Target, a DUF4157 domain-containing protein from unclassified Acidobacteriota: MSLLKSFLPSIAPKVQGWIEEQRAKHIGGARVLTDGEHERLAGYFPDAALTAARVKTVQRIENPPFLEGLLKQAAFFGIRVQFDFNGVSGITFVDCILVKEKAPSADLLFHEMVHVEQYRQLGTEGFVQAYVRGMVDGGLVYERIPLEAIASEMTARFAAGEKFNVADELAASLRARGYLQDDNTGRQGKC

Starting design, a 65-residue minibinder: QEIEIVVTPDNAEALAELALLFLIALFMFPPEDGRSREERRRIQAAVRRVLEEIERVMEEQEEEQ

The two are predicted to dock like this:
């Protein structure tokens, strides 16, 4: 897997650009959380995160623009892949959550809100770097991507009725993985 | 649905970028239900196998150089 890491500098900016473009496209048409959604998630997330979050119901979630060109290139090499992303339930672009249903399930909304808080703690560039490096380090398995594993575990706890502070536990987990650093303390041999 | 790919030294780098971006998209677009989730896992596993073959081809090229 070490050789695949050499591609991360070329692919990470494309992923980040896609996220930022989609956020910019949809944020103006997105709503705040309803009072009921806010109340259900209160106590799990910082009030700032809940207040900043936006939700937009869309008919179709668009394929990433880089994918269409790459699929044409793949066809030139004899690779036949046909896939339509329209079957997804939701996706998060920073603070903008796109969903297919007007009333998303509490579990879906919770999962996407964990991503909102991950974006808040890491920044968009930090989120993308953690995501793509985690993907390669985890052997290209969804369940081993730390950002997704954290969101899935916390969603399962939420669904089971457990009470916990997402921001505190997320910060601890991200520090333990080296994705989130306290400014100057991470360097050695320089004193 | 299986992906059938011929990986060569000439196409390995281009296919790596494609497959990585495609896999990222598959991961970031979570499926709605259990049937879709299983289909997605099969596609993800196929893409992973392609990336493993690409890495093998690239490693062989480094040994030859």

The site was largely hydrophobic. The binder's first helix lay between target residues Phe7, Ile11, Phe66 and Leu70 and a stretch running from Tyr131 to Ile145. The loop after it ran beside target residues 85 to 91, and the second helix reached the target's N-terminus. All structures and outcomes here came from computational prediction and were not tested experimentally.

The first mutant was p.Pro30Arg, and its affinity for the target was estimated to be higher than that of the starting design. In the binder's loop, proline had only grazed the target. Arginine formed salt bridges with target Glu112 and Glu148 and hydrogen bonds with His111, His115 and Tyr142, while its backbone paired with target Ser89 and Gly90. A long, positive side chain probably suited this acidic pocket, and replacing proline also supplied a backbone NH. This mutant became the parent sequence.

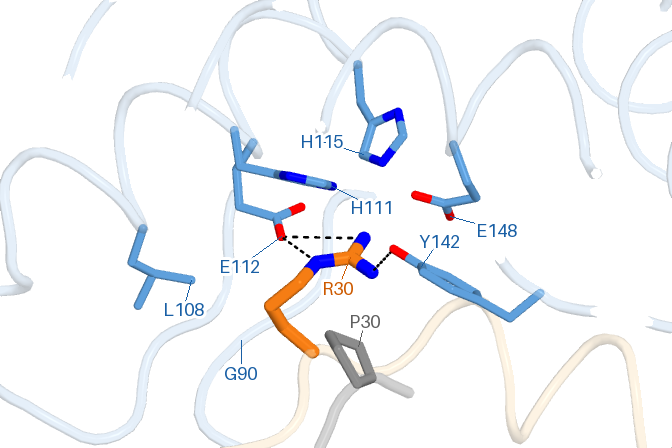
p.Pro30Arg near target His111, Glu112, His115 and Glu148, with the old side chain gray, the new one orange and target residues blue. Here and below, any dashes link polar atoms that lie close in one sampled model; only those that persist from model to model count as bonds in the text.

With p.Leu21Thr, binding was predicted to be about the same. In the first helix, leucine had touched target Ile11, Lys14 and Phe66. The smaller threonine kept Phe66 and reached Leu70 instead of the others, an apparently even trade. The parent sequence was retained.

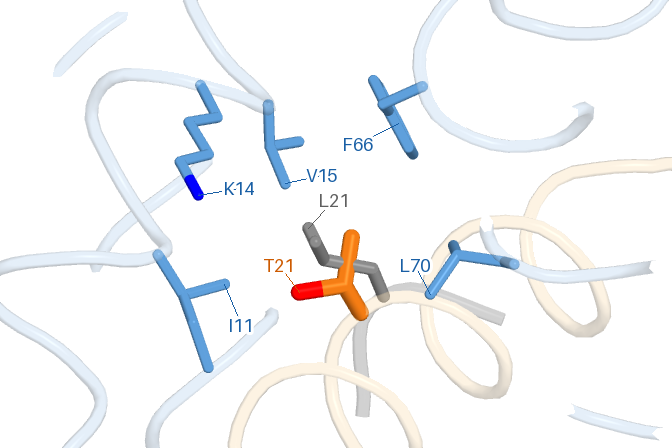
p.Leu21Thr with target Ile11, Lys14, Phe66 and Leu70.

For p.Ala16Gly/p.Phe29Met/p.Glu59Arg, the predicted effect on affinity was beneficial. Flexible Met29 kept the loop's contacts with target Phe85 and Val88 but gave up Trp18, Ile61 and Ile91. Gly16 and Arg59 loosened their contacts with target Phe7 and Leu3, respectively. These losses did not explain the gain, and no single mutation could be credited. All three entered the parent sequence.

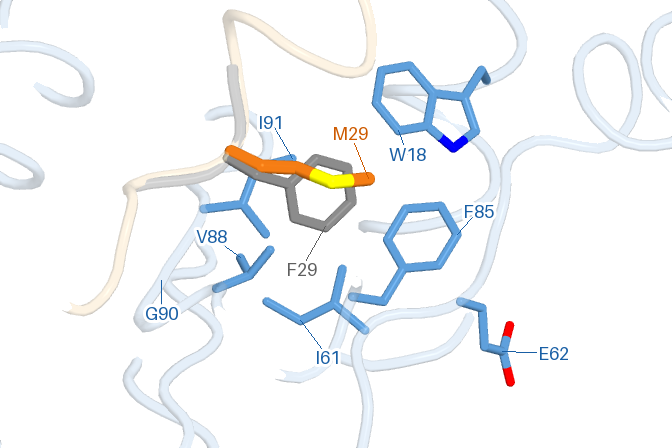
p.Phe29Met with target Trp18, Ile61, Phe85, Val88 and Ile91.

The p.Ala25Ile mutant's estimated affinity was close to that of the parent sequence. Alanine, in the first helix, had touched target Pro64, and isoleucine added Trp18, Phe66 and Leu67. There was evidently room for a larger side chain, but filling it brought no clear benefit, and alanine stayed.

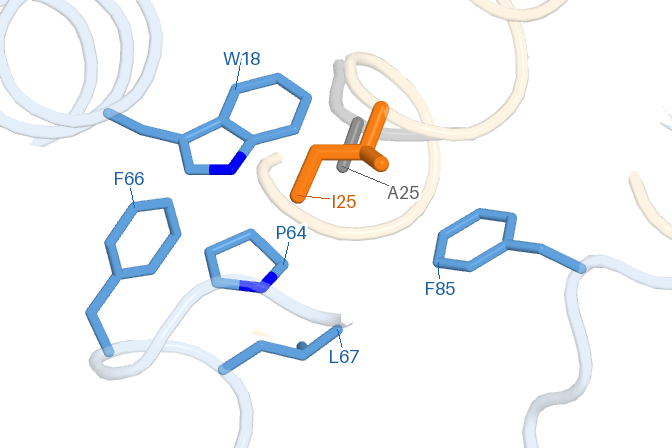
p.Ala25Ile with target Trp18, Pro64, Phe66 and Leu67.

According to the prediction, p.Phe27Glu would weaken binding. Near the end of the first helix, the ring had nestled among target Tyr131, Met135, Leu140, Val141, Tyr142 and Ile145. Glutamate kept the backbone hydrogen bond to Tyr131 but lost Met135, Leu140 and Val141. A charged group was probably a poor substitute in so greasy a pocket, and the mutation was dropped.

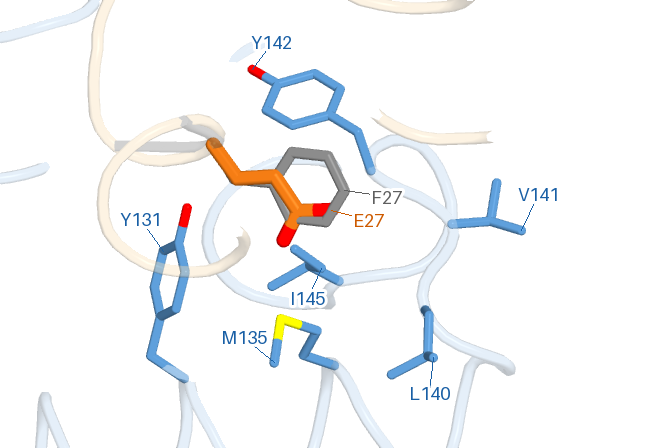
p.Phe27Glu with target Tyr131, Met135, Leu140, Val141, Tyr142 and Ile145.

The computed effect of p.Glu13Pro/p.Phe27Tyr/p.Arg40Ser on affinity was detrimental. Tyr27 gained a hydrogen bond to the backbone of target Leu140 but lost its hold on Tyr131. Ser40, in the second helix, exchanged target Tyr142 for Phe83, and Pro13 drew away from target Phe7. Any of these might have contributed, and none was kept.

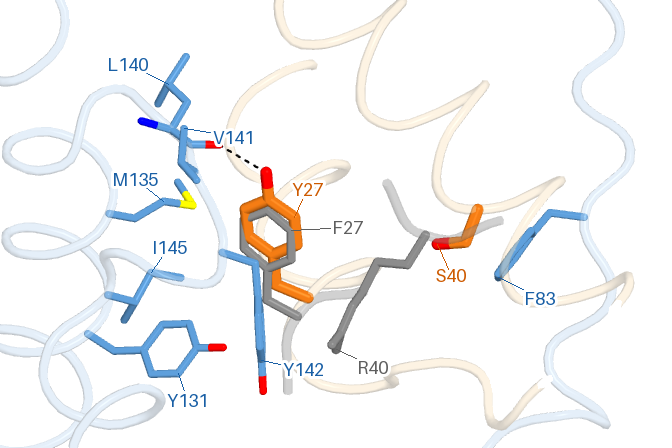
p.Phe27Tyr and p.Arg40Ser with target Phe83, Tyr131, Leu140 and Tyr142.

For p.Leu20Met/p.Leu21Val/p.Phe27Leu, affinity was estimated to be far below that of the parent sequence. Met20 added target Met135, but Val21 lost target Lys14, and Leu27 no longer reached target Leu140 or Val141. The binder's Arg30 also lost its hydrogen bond to target His115. Leucine may have underfilled the ring's pocket, though its share of the decline was not isolated. The mutant was discarded.

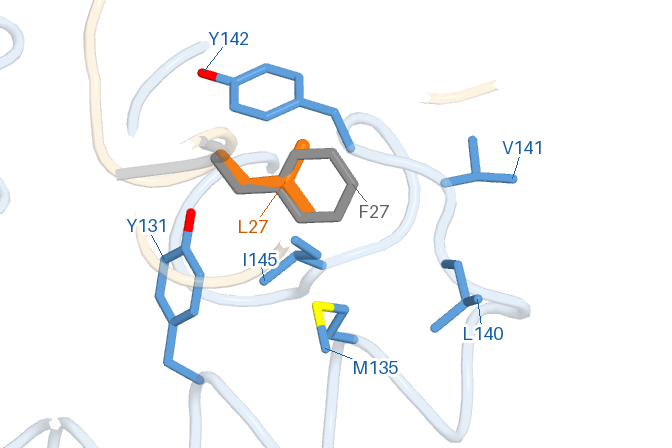
p.Phe27Leu with target Tyr131, Met135, Leu140, Val141 and Tyr142.

Modelling suggested that p.Arg48Ser/p.Leu51Phe/p.Glu62Met would leave binding much as it was. All three lay in the second helix. Ser48 nearly let go of target Leu140, Phe51 kept target Leu4 while swapping Leu140 for Phe7, and Met62 lost a marginal contact with target Leu3. This edge of the interface seemed accommodating, and the parent sequence stood.

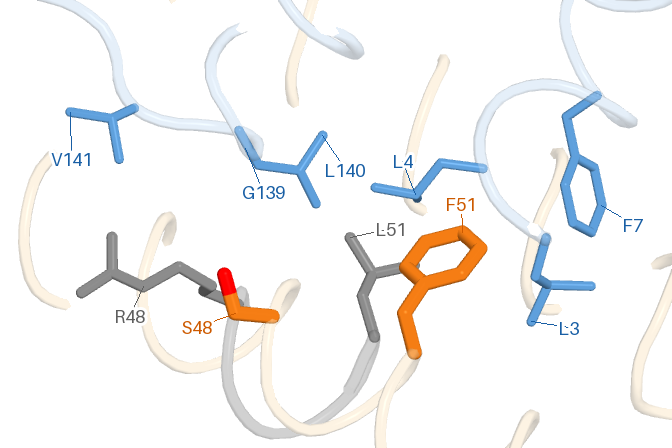
p.Leu51Phe and p.Arg48Ser with target Leu4, Phe7 and Leu140.

The expected effect of p.Glu17Arg/p.Arg40Ser/p.Glu55Val on affinity was unfavorable. The binder's Glu17 had made a salt bridge with target Lys14 and a hydrogen bond with Ser10, and arginine, with the opposite charge, made neither. Val55 could not reproduce glutamate's hydrogen bonds to target Ser2 and Leu3, and Ser40 left target Tyr142. The combined loss of polar partners plausibly explained the result, and the mutations were not carried forward.

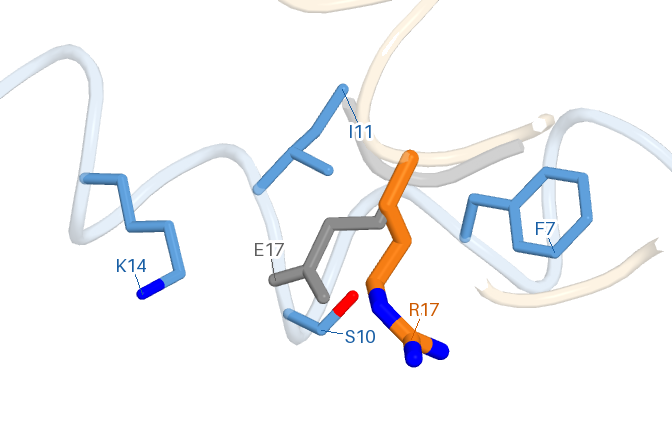
p.Glu17Arg with target Phe7, Ser10, Ile11 and Lys14.

The p.Leu26Val/p.Met29Ala/p.Arg40Leu mutant had a lower estimated affinity than the parent sequence. Val26 only brushed target Phe83, which leucine had rested against. Ala29 kept target Val88 but lost Phe85, and Leu40 lost target Tyr142. The shorter side chains probably left these aromatic residues less well covered. This mutant was also set aside.

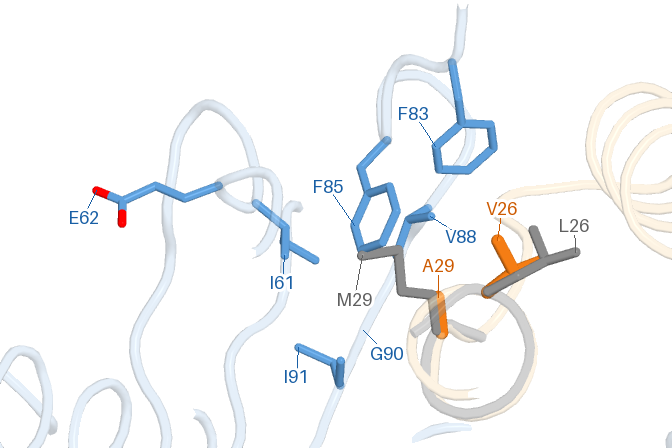
p.Met29Ala and p.Leu26Val with target Phe83, Phe85 and Val88.

On prediction, p.Ile24Gln would make little difference to binding. Isoleucine, in the first helix, had touched target Val15, Val132 and Met135, and glutamine lost only Val132. Its methylene groups may have preserved enough of the packing despite the polar tip. Isoleucine was retained.

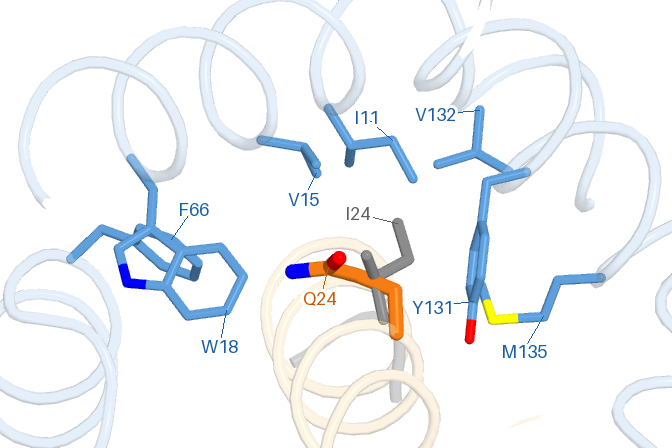
p.Ile24Gln with target Val15, Val132 and Met135.

For p.Ala14Leu/p.Ile24Tyr/p.Glu55Pro, the predicted effect on affinity was severely detrimental. The binder could not be placed reliably, so its new contacts were unknown. Ala14 had made no lasting contact with the target. Tyrosine might have crowded the space by target Val15 and Met135, while proline removed Glu55's hydrogen-bonding side chain and could have kinked the second helix. None was adopted.

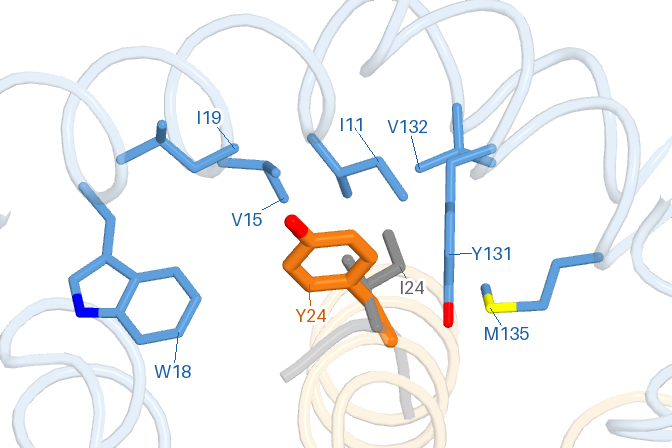
p.Ile24Tyr with target Val15, Val132 and Met135.

Tried alone, p.Leu21Val gave an estimated affinity below that of the parent sequence. Valine kept target Ile11 and Phe66 and exchanged Lys14 for Val15, while binder Met28 lost its backbone hydrogen bond to target Tyr131. Threonine, similarly small and branched, had been tolerated here, so size alone was not the explanation, and the contacts gave no clear one. Leucine stayed.

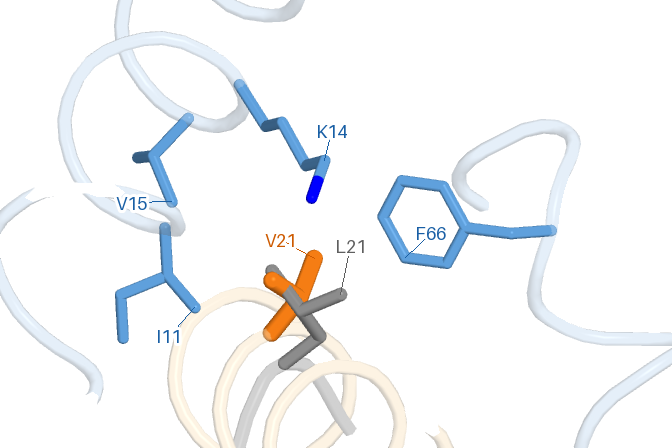
p.Leu21Val with target Ile11, Lys14, Val15 and Phe66.

Binding was computed to be about the same with p.Glu4Asp/p.Leu18Asn/p.Ser36Gly. Asn18, in the first helix, still touched target Leu70. Asp4 lost a faint contact with target Ile79, and Gly36 gave up a hydrogen bond to the backbone of target Gly87. These contacts appeared to be peripheral, and the parent sequence was unchanged.

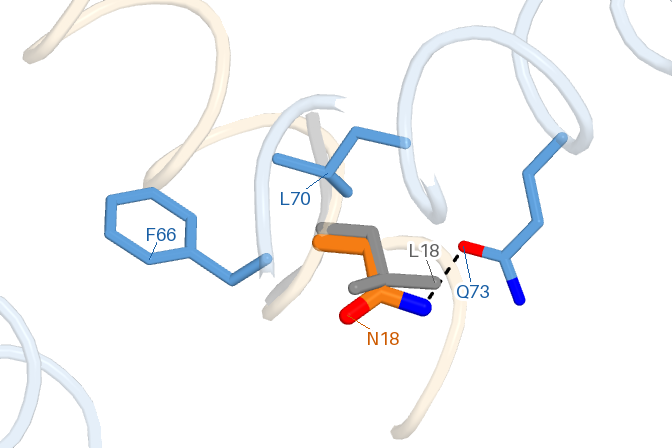
p.Leu18Asn with target Phe66, Leu70 and Gln73.

The modelled effect of p.Leu20Pro/p.Leu21Arg/p.Leu23Val on affinity was strongly unfavorable, and no trustworthy binding arrangement emerged. Together, the leucines had covered target Phe7, Ile11, Phe66, Met135 and Leu140. Proline could have broken the first helix, arginine brought a positive charge near target Lys14, and valine shortened the reach toward Leu140. These possible causes could not be separated, and the mutant was rejected.

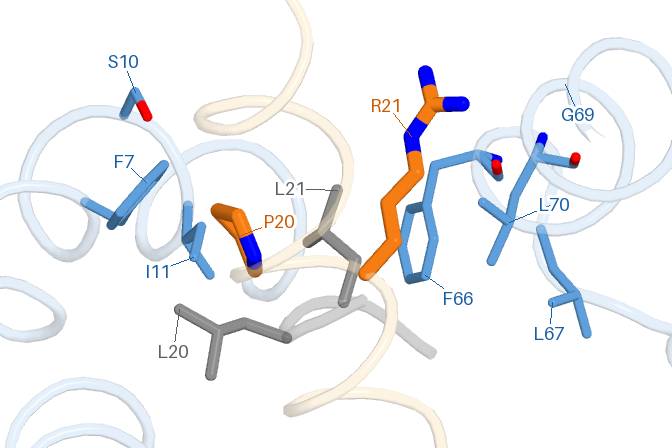
p.Leu20Pro and p.Leu21Arg, overlaid on the parent sequence's pose, with target Phe7, Ile11, Phe66 and Leu70.

The best design overall was p.Ala16Gly/p.Phe29Met/p.Pro30Arg/p.Glu59Arg, predicted to bind far better than the starting design through a confidently modelled interface.

Final sequence: QEIEIVVTPDNAEALGELALLFLIALFMMRPEDGRSREERRRIQAAVRRVLEEIERVMREQEEEQ

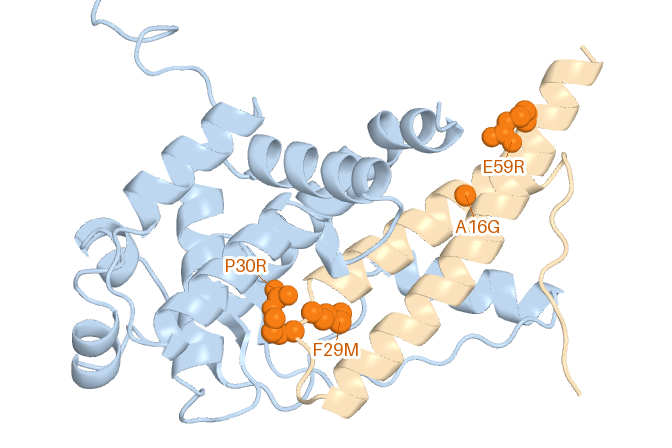
The whole final complex, with the target pale blue, the binder pale orange and side chains that differ from the start as orange spheres.

The predictions favored two anchors on the binder, each supported by a single mutation: arginine at position 30, facing target Glu112 and Glu148, and phenylalanine at 27, in the hydrophobic pocket between target Tyr131 and Ile145. At 21, leucine or threonine was preferred to valine. Evidence from combined mutations, and so less certain, favored leucines at 20, 23 and 26, methionine at 29 against target Phe85, glutamate at 17 beside target Lys14, glutamate at 55 by the target's N-terminus, and arginine at 40 against target Tyr142.

Glutamine at binder position 24 and isoleucine at 25 were tolerated without predicted gain, so extra contact alone was not enough. The predictions argued against an acidic residue at 27 and, more tentatively, against other replacements for its ring, loss of the glutamates' polar bonds, and proline within either helix.